Scientist: The target is the bacterial peptide methionine sulfoxide reductase MsrA.

Target sequence: MQHYVKNLPLDQNFSKATNEIVVGAGCFWGVEKKFWDLPGVLMTSVGYSGGETDNPTYEDVCYKNTNHVEVVKITYDEEITSLKEILKIFWECHDPTQGMRQGNDVGTQYRSAIYCSNEDDLIAAEESKKSYQKTLSKNSYPEITTEISLIKNYYFAEEYHQQYLAKNPLGYCGIGGTGCKFEE

Starting minibinder: QVLSRHQLYFLLGELLKENGLKFEDIKEFTPENIKLIKHGNRARVIPRDNRRFLEFRQKGDRWRLVRARR

Predicted complex (target, then binder):
Amino acid sequence: MQHYVKNLPLDQNFSKATNEIVVGAGCFWGVEKKFWDLPGVLMTSVGYSGGETDNPTYEDVCYKNTNHVEVVKITYDEEITSLKEILKIFWECHDPTQGMRQGNDVGTQYRSAIYCSNEDDLIAAEESKKSYQKTLSKNSYPEITTEISLIKNYYFAEEYHQQYLAKNPLGYCGIGGTGCKFEE
Amino acid sequence: QVLSRHQLYFLLGELLKENGLKFEDIKEFTPENIKLIKHGNRARVIPRDNRRFLEFRQKGDRWRLVRARR
Repeated sequence: MQHYVKNLPLDQNFSKATNEIVVGAGCFWGVEKKFWDLPGVLMTSVGYSGGETDNPTYEDVCYKNTNHVEVVKITYDEEITSLKEILKIFWECHDPTQGMRQGNDVGTQYRSAIYCSNEDDLIAAEESKKSYQKTLSKNSYPEITTEISLIKNYYFAEEYHQQYLAKNPLGYCGIGGTGCKFEE
Repeated sequence: QVLSRHQLYFLLGELLKENGLKFEDIKEFTPENIKLIKHGNRARVIPRDNRRFLEFRQKGDRWRLVRARR
């Protein structure tokens, strides 16, 4: 599969050291769009992660109890951007207090999630959550429900879903933030 | 079973694709408040005004656009 915007294989190997993070913030169509044009973001893909079944399809995730999240895998160049900049976009792009939903999208696949590739990133993600919680609490939002852990699996979603809003500009976006800024 | 907005737009996208259409071809029928009504081998996409619709009929394992009211 090719990335529709970047014109590279979705599984492109990058010769320089890169970092990866996997995030869920509701329907992955709108979430992926937040990242693919950011400076320093080398690759994005949408997929399924965090659940119990191997090789899930979209149908499996929607209609079976897989516990997978709709996620975006973000590969970025640490010389150009940072985990902090990625997480700023993540926290600001959705309401992370909604449990097993995001807006009108109800289901465990739409839960807020951060899956990290290493322990240093996990620590940073947890600290970012504490920081954003303070801002949300000042604005009368409840507790953040975001699942934060080390990644255990990632399965590419079907080609139809990859870069959906680039292929379908009039398509459903589905996400909207709290209006609260992430300030570290 | 209640469909999410994501699932609704996925199903609409599949119906359009099976008929050689894209969202751009039906932009007047994809307002923020559409609904999809599916019953047996028939499906309708209806904007909130209920005056306009796209109707599809299942023939075998494929869905065909059979009516449009603009």

Colleague: All structures and binding effects here are computed predictions, not measurements.

Scientist: What does K27E do? This binder loop lysine grazes target Leu170.

Colleague: Predicted affinity is essentially unchanged, so the parent sequence stays. Glutamate packs against target Leu170, but charge seems to matter little here.

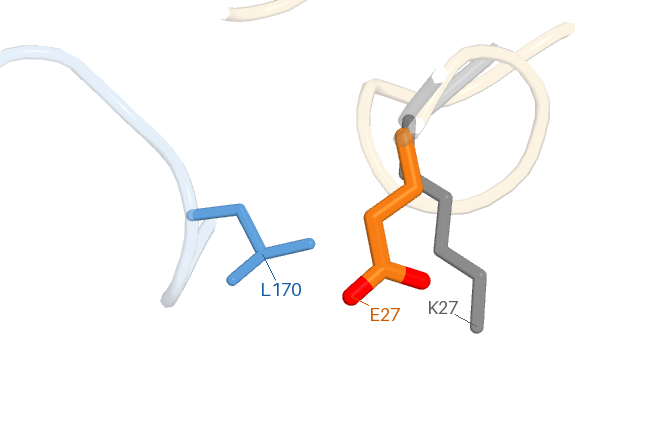
K27E beside target Leu170, with the old side chain gray, the new one orange and the target blue. These views use one predicted model apiece and draw its polar contacts as dashes; the description keeps to bonds found in a majority of the models.

Scientist: And Y9Q? In the binder's first helix, Tyr9 lies against target Trp29 and Tyr172.

Colleague: The mutant is predicted to bind more weakly and is dropped. It has no reliable placement, perhaps because glutamine cannot replace the ring's broad aromatic surface.

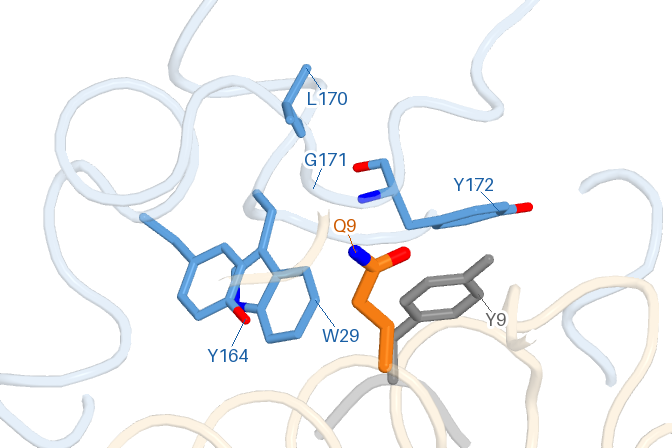
Y9Q with target Trp29, Tyr164 and Tyr172.

Scientist: What about H6Q, in the same helix? His6 contacts target Cys27, Phe28, Trp29 and Tyr58, and hydrogen-bonds to Glu70, Tyr110 and, through backbone, Asp105.

Colleague: The modelled interface improves greatly, making this the parent sequence. Gln6 keeps those hydrogen bonds, adds one to target Tyr58 and trades Phe28 for Tyr172. Its flexible amide, both donor and acceptor, probably fits the pocket's polar groups better. Binder Phe23 also gains contact with target Leu170 and Gly171.

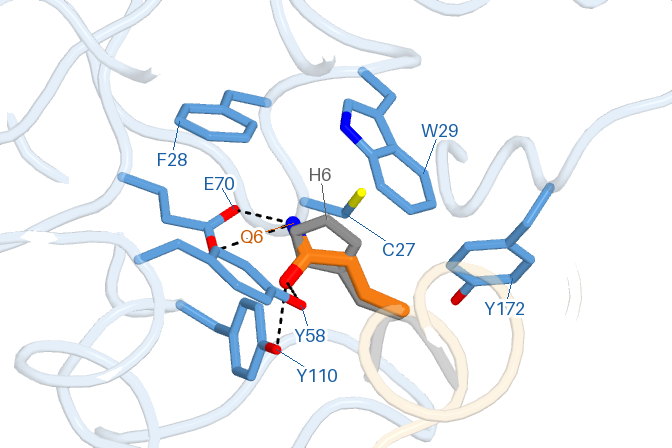
H6Q among target Cys27, Trp29, Tyr58, Glu70 and Tyr110.

Scientist: Suppose we combine Q6M, Q7L and E14Y? Gln6 fills that pocket, Gln7 meets target Cys62, and Glu14 brushes target Tyr160.

Colleague: Predicted affinity decreases sharply, and none is kept. The binding arrangement becomes uncertain. Losing the amide at binder position 6 may contribute, but the effects are inseparable.

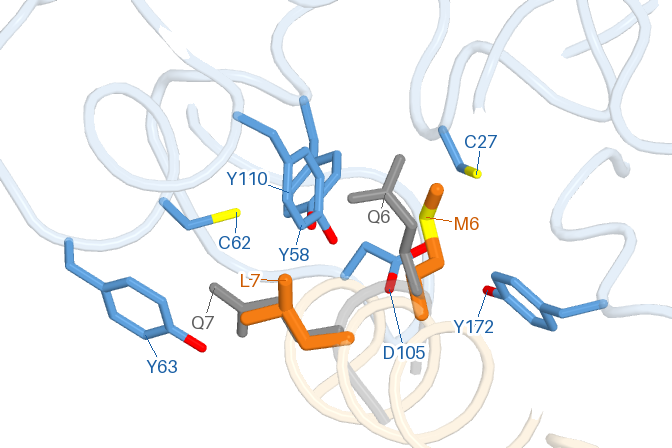
Q6M and Q7L overlaid on the parent's pose, near target Tyr58, Cys62 and Tyr110.

Scientist: How about S4T, R5M, R57E and Q58F? Ser4 touches target Asp105 and hydrogen-bonds to Tyr110. Arg5 contacts target Asn104 and Tyr172, with a backbone bond to Asp105. The other two, on a strand, have no lasting contact.

Colleague: The set is computed to be favorable and joins the parent sequence. Thr4 retains a hydroxyl and serine's contacts, while Met5 gives up only target Asn104. Phe58 skims target Tyr63, and Glu57 stays clear. Binder Pro31 now meets target Gly171 and Tyr172, and binder Arg62 forms a salt bridge with target Glu59. These contacts may help, though no single substitution can be credited.

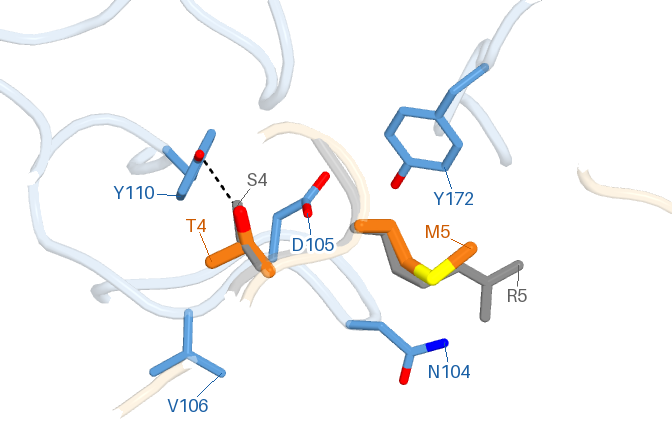
S4T and R5M near target Asp105, Tyr110 and Tyr172.

Scientist: What follows from Q6V, F10V, F23T and W63E? Besides pocket residue Gln6, Phe10 lies against target Tyr58, Tyr160 and His161, and Phe23 against target Asn168 and Gly171. Trp63 makes a backbone hydrogen bond with target Tyr63.

Colleague: The modelled interface deteriorates severely, so the mutant is discarded. No dependable pose emerges, plausibly because three aromatic rings and the pocket amide disappear together.

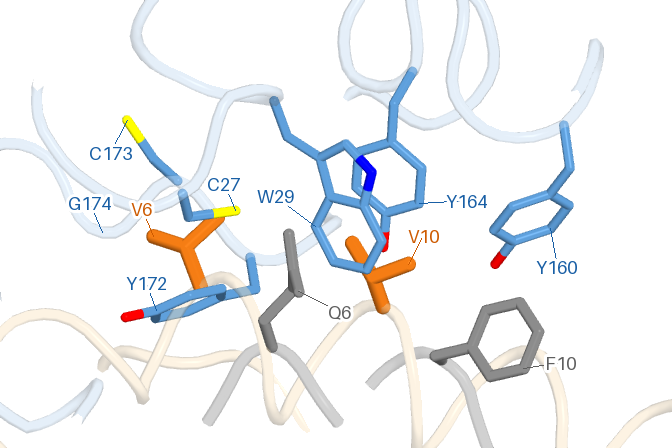
Q6V and F10V overlaid on the parent's pose, near target Trp29, Tyr160 and Tyr172.

Scientist: And V2A, F10H, G13W and D61N? Phe10 has its aromatic neighbors, while Val2, Gly13 and Asp61 lightly touch target Val106, Tyr160 and Tyr63, respectively.

Colleague: This mutant is predicted to bind far more weakly and is set aside. His10 hydrogen-bonds to target Tyr160 but loses His161, and Trp13 also presses on Tyr160. Ala2 loses contact, Asn61 changes little, and binder Phe23 leaves target Gly171. The patch may prefer a nonpolar ring, or tryptophan may crowd it.

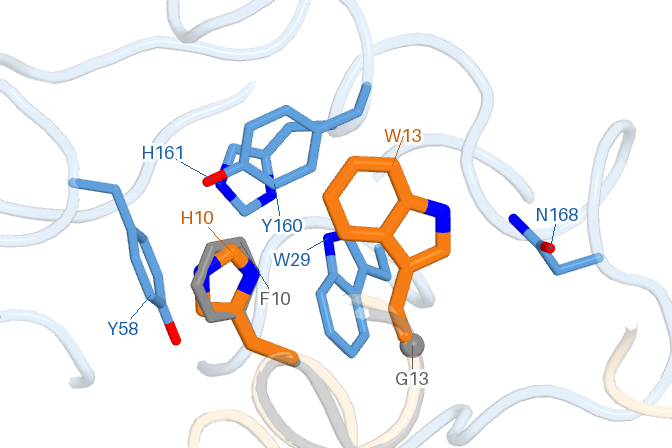
F10H and G13W near target Tyr58, Tyr160 and His161.

Scientist: What of Q6L, Y9L and D61P? They replace the pocket glutamine, the ring against target Trp29 and Tyr172, and a loop residue grazing target Tyr63.

Colleague: They are computed to be strongly unfavorable and are not retained. The pose is unresolved. Leucine offers neither side-chain hydrogen bonds nor a flat ring, which could explain it, and proline may strain the loop.

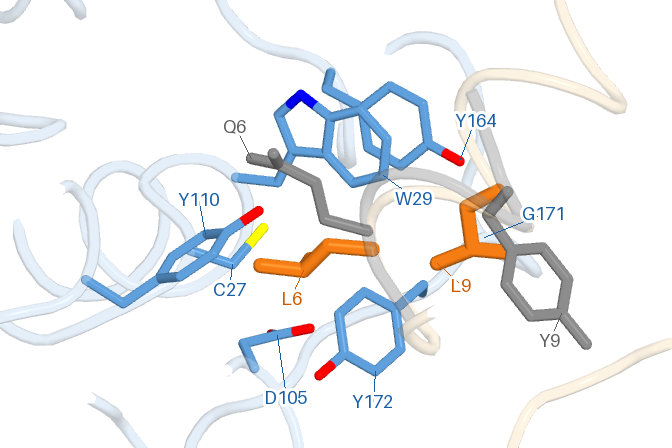
Q6L and Y9L overlaid on the parent's pose, near target Trp29, Tyr110 and Tyr172.

Scientist: Take Q6N, F10M, E24R and P31Y. Beyond Gln6 and Phe10 at their usual sites, loop residue Glu24 contacts target Leu170, and Pro31 contacts target Gly171 and Tyr172.

Colleague: Predicted affinity decreases steeply, leaving the parent sequence in place. There is no trustworthy pose. Asparagine, one carbon shorter, might not reach glutamine's partners, though the other substitutions could also be responsible.

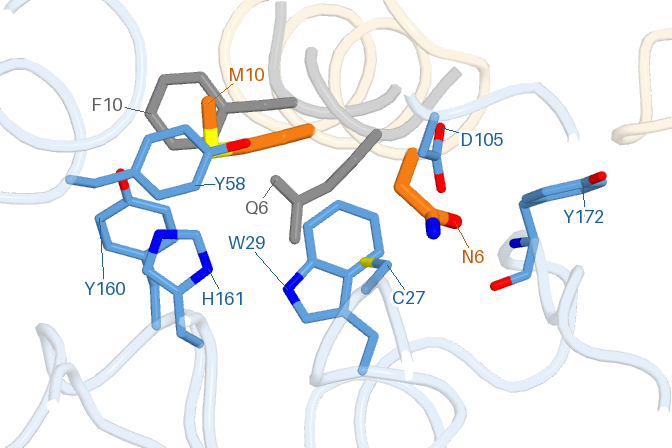
Q6N and F10M near target Trp29, Tyr58 and Tyr160.

Scientist: Does K17P matter? Lys17 sits in the first helix without steady target contact.

Colleague: The modelled interface deteriorates, so lysine stays. Pro17 makes no contact either, but the salt bridge to target Glu59 disappears. Target Gly171 loses binder Phe23 and Pro31 while gaining Tyr9, and binder Gln7 reaches target Tyr63. Proline lacks a backbone NH and probably distorts the helix, shifting these contacts.

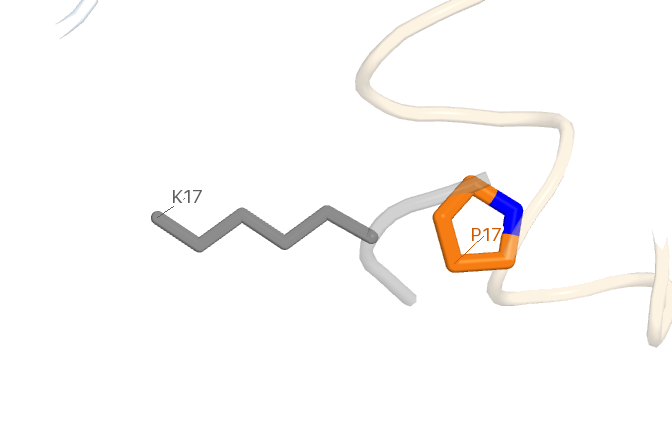
K17P, with no target residue close enough to show.

Scientist: What about Q6M alone? Glutamine's side chain has target Tyr58, Glu70 and Tyr110 as hydrogen-bond partners.

Colleague: Methionine is predicted to bind more weakly and is not adopted. It fills the pocket, even reaching target Phe28, but only the backbone bond to Asp105 survives. Binder Pro31 also leaves target Gly171. Packing apparently cannot compensate for leaving those polar groups unpaired.

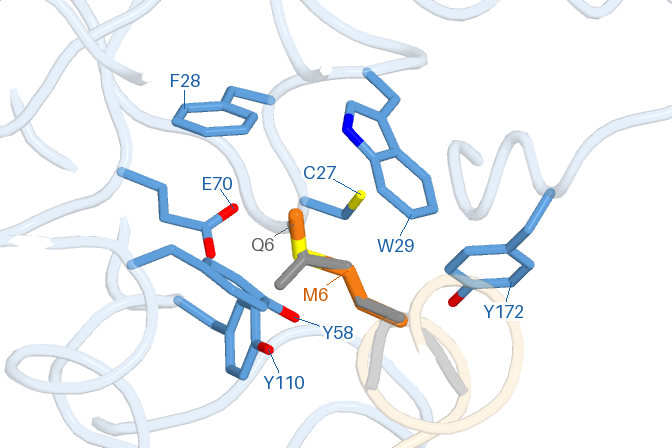
Q6M among target Phe28, Tyr58, Glu70 and Tyr110.

Scientist: And M5L, F23G and D61V? Met5 contacts target Asp105 and Tyr172, Phe23 covers target Asn168 and Gly171, and Asp61 brushes target Tyr63.

Colleague: Predicted affinity decreases greatly, so all are dropped. Leu5 adds target Asn104 and Val61 still brushes Tyr63, but Gly23 touches nothing steadily. Binder Glu24 and Pro31 lose contacts, and Trp63 its backbone bond, although Gln7 reaches target Tyr63. Removing the phenyl ring may loosen the binder's loop.

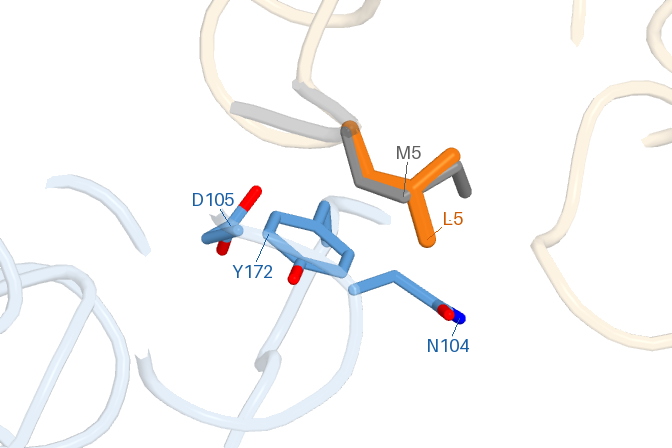
M5L beside target Asn104, Asp105 and Tyr172.

Scientist: How do N50G, D61E and A68M fare? Only Asp61 touches the target, faintly, at Tyr63. Asn50 is in a loop and Ala68 on a strand.

Colleague: This mutant is predicted to bind more tightly and becomes the parent sequence. Those positions gain no contacts, and binder Pro31 loses target Gly171, so the interface offers no explanation.

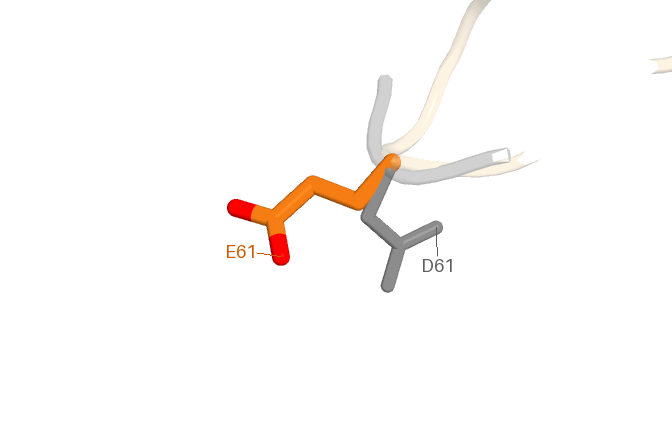
D61E, with no target residue near enough to show.

Scientist: Consider Q6N, F23Y, E24R and K27Q. Gln6 occupies the pocket, Phe23 meets target Asn168, and Glu24 and Lys27 rest on target Leu170.

Colleague: The combination is computed to be highly unfavorable and is discarded. Its placement is again uncertain. Both mutants carrying Q6N also carry E24R, so a shortened amide remains a suspected cause only.

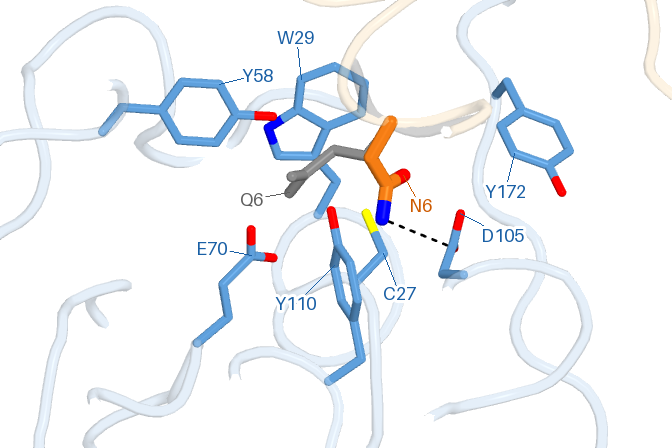
Q6N among target Tyr58, Glu70, Asp105 and Tyr110.

Scientist: What about E14L and L15Y in the helix, with K22T and E24K in the loop? Only Glu24 has a steady contact, with target Leu170.

Colleague: Predicted affinity increases, and all four enter the parent sequence. Leu14 grazes target Tyr160, while Tyr15 and Thr22 stay clear. Lys24 keeps the contact with target Leu170, which binder Lys27 loses. Leucine may suit the aromatic edge, but such small contact changes explain little.

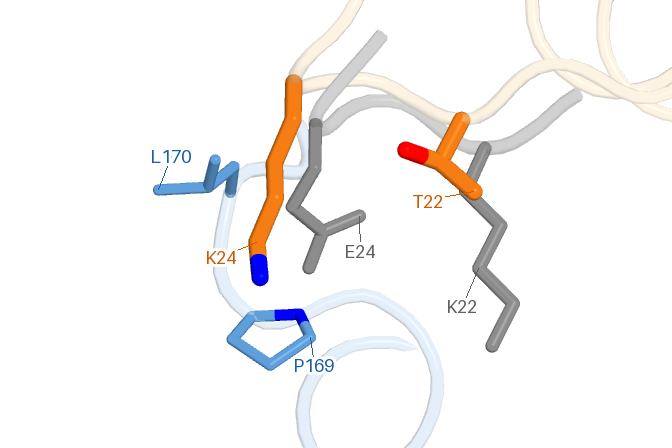
E24K and K22T near target Pro169 and Leu170.

Scientist: And G13A, F23L and R62M? Gly13 skims target Tyr160, Phe23 contacts target Asn168, and strand residue Arg62 pairs with target Glu59 while lying on Tyr63.

Colleague: The modelled interface deteriorates, and the parent sequence stands. Ala13 behaves like glycine, Leu23 only brushes target Gly171, and Met62 keeps target Tyr63 without the salt bridge. Losing the charge or the ring could account for it.

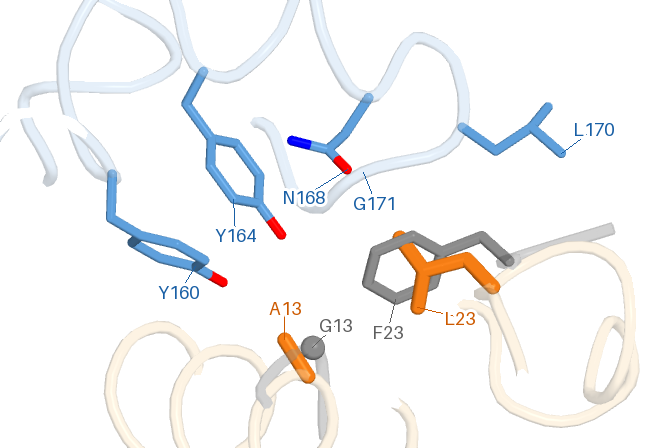
F23L and G13A near target Tyr160, Asn168 and Gly171.

Scientist: What happens with L14E, F23W, K24I and R62Y? The old residues touch target Tyr160 lightly, Asn168, Leu170, and Glu59 plus Tyr63, respectively.

Colleague: The mutant is predicted to bind more weakly and is not kept. Trp23 hydrogen-bonds to target Asn168 and reaches Leu170, which Ile24 merely grazes. Glu14 still skims target Tyr160. Tyr62 retains target Tyr63 but cannot form the salt bridge, a possible cost shared with the previous mutant.

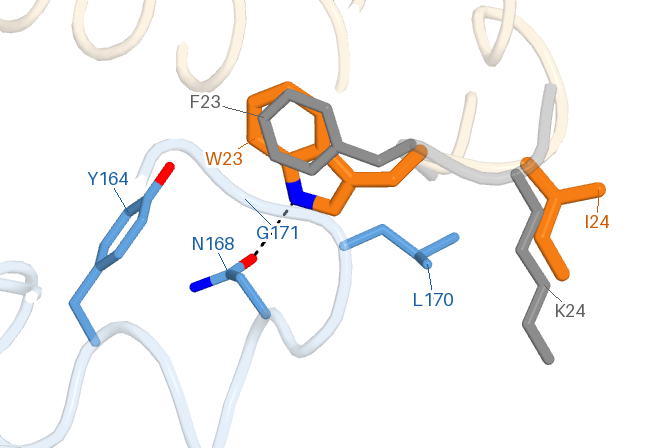
F23W and K24I near target Asn168 and Leu170.

Scientist: Which design is best overall?

Colleague: The one carrying H6Q, S4T, R5M, R57E, Q58F, N50G, D61E, A68M, E14L, L15Y, K22T and E24K. It is predicted to bind far more tightly than the starting design, with a confidently modelled interface.

Final sequence: QVLTMQQLYFLLGLYLKENGLTFKDIKEFTPENIKLIKHGNRARVIPRDGRRFLEFEFKGERWRLVRMRR

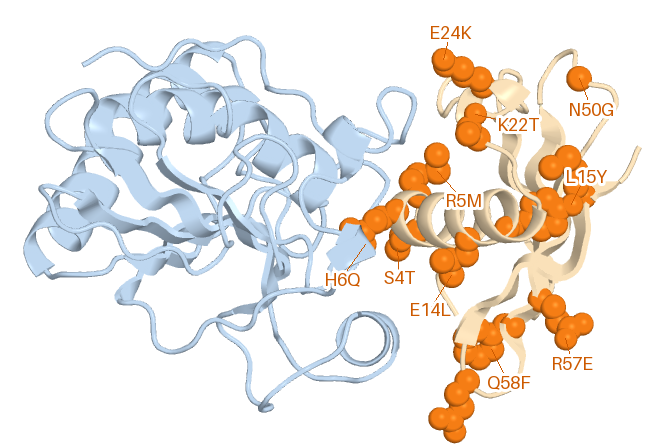
The final complex, with the target pale blue, the binder pale orange and side chains differing from the start as orange spheres.

Scientist: So what does this target want?

Colleague: The predictions most clearly favor glutamine at binder position 6, hydrogen-bonding to target Tyr58, Glu70 and Tyr110, and tyrosine at 9, against target Trp29 and Tyr172. Nearby, a hydroxyl at 4 pairs with target Tyr110, Met5 and Gln6 make backbone bonds with target Asp105, and Gln7 meets target Cys62.

Evidence from combined substitutions also favors phenylalanine at 10, against target Tyr58, Tyr160 and His161, phenylalanine at 23, beside target Asn168, and arginine at 62, opposite target Glu59. Binder Lys24, Pro31, Phe58 and Trp63 complete the rim.

The predictions argue against nonpolar side chains at 6, losing the ring at 9 and proline within the first helix, and more tentatively against shortening the amide at 6, shrinking 10 or 23, or removing the charge at 62.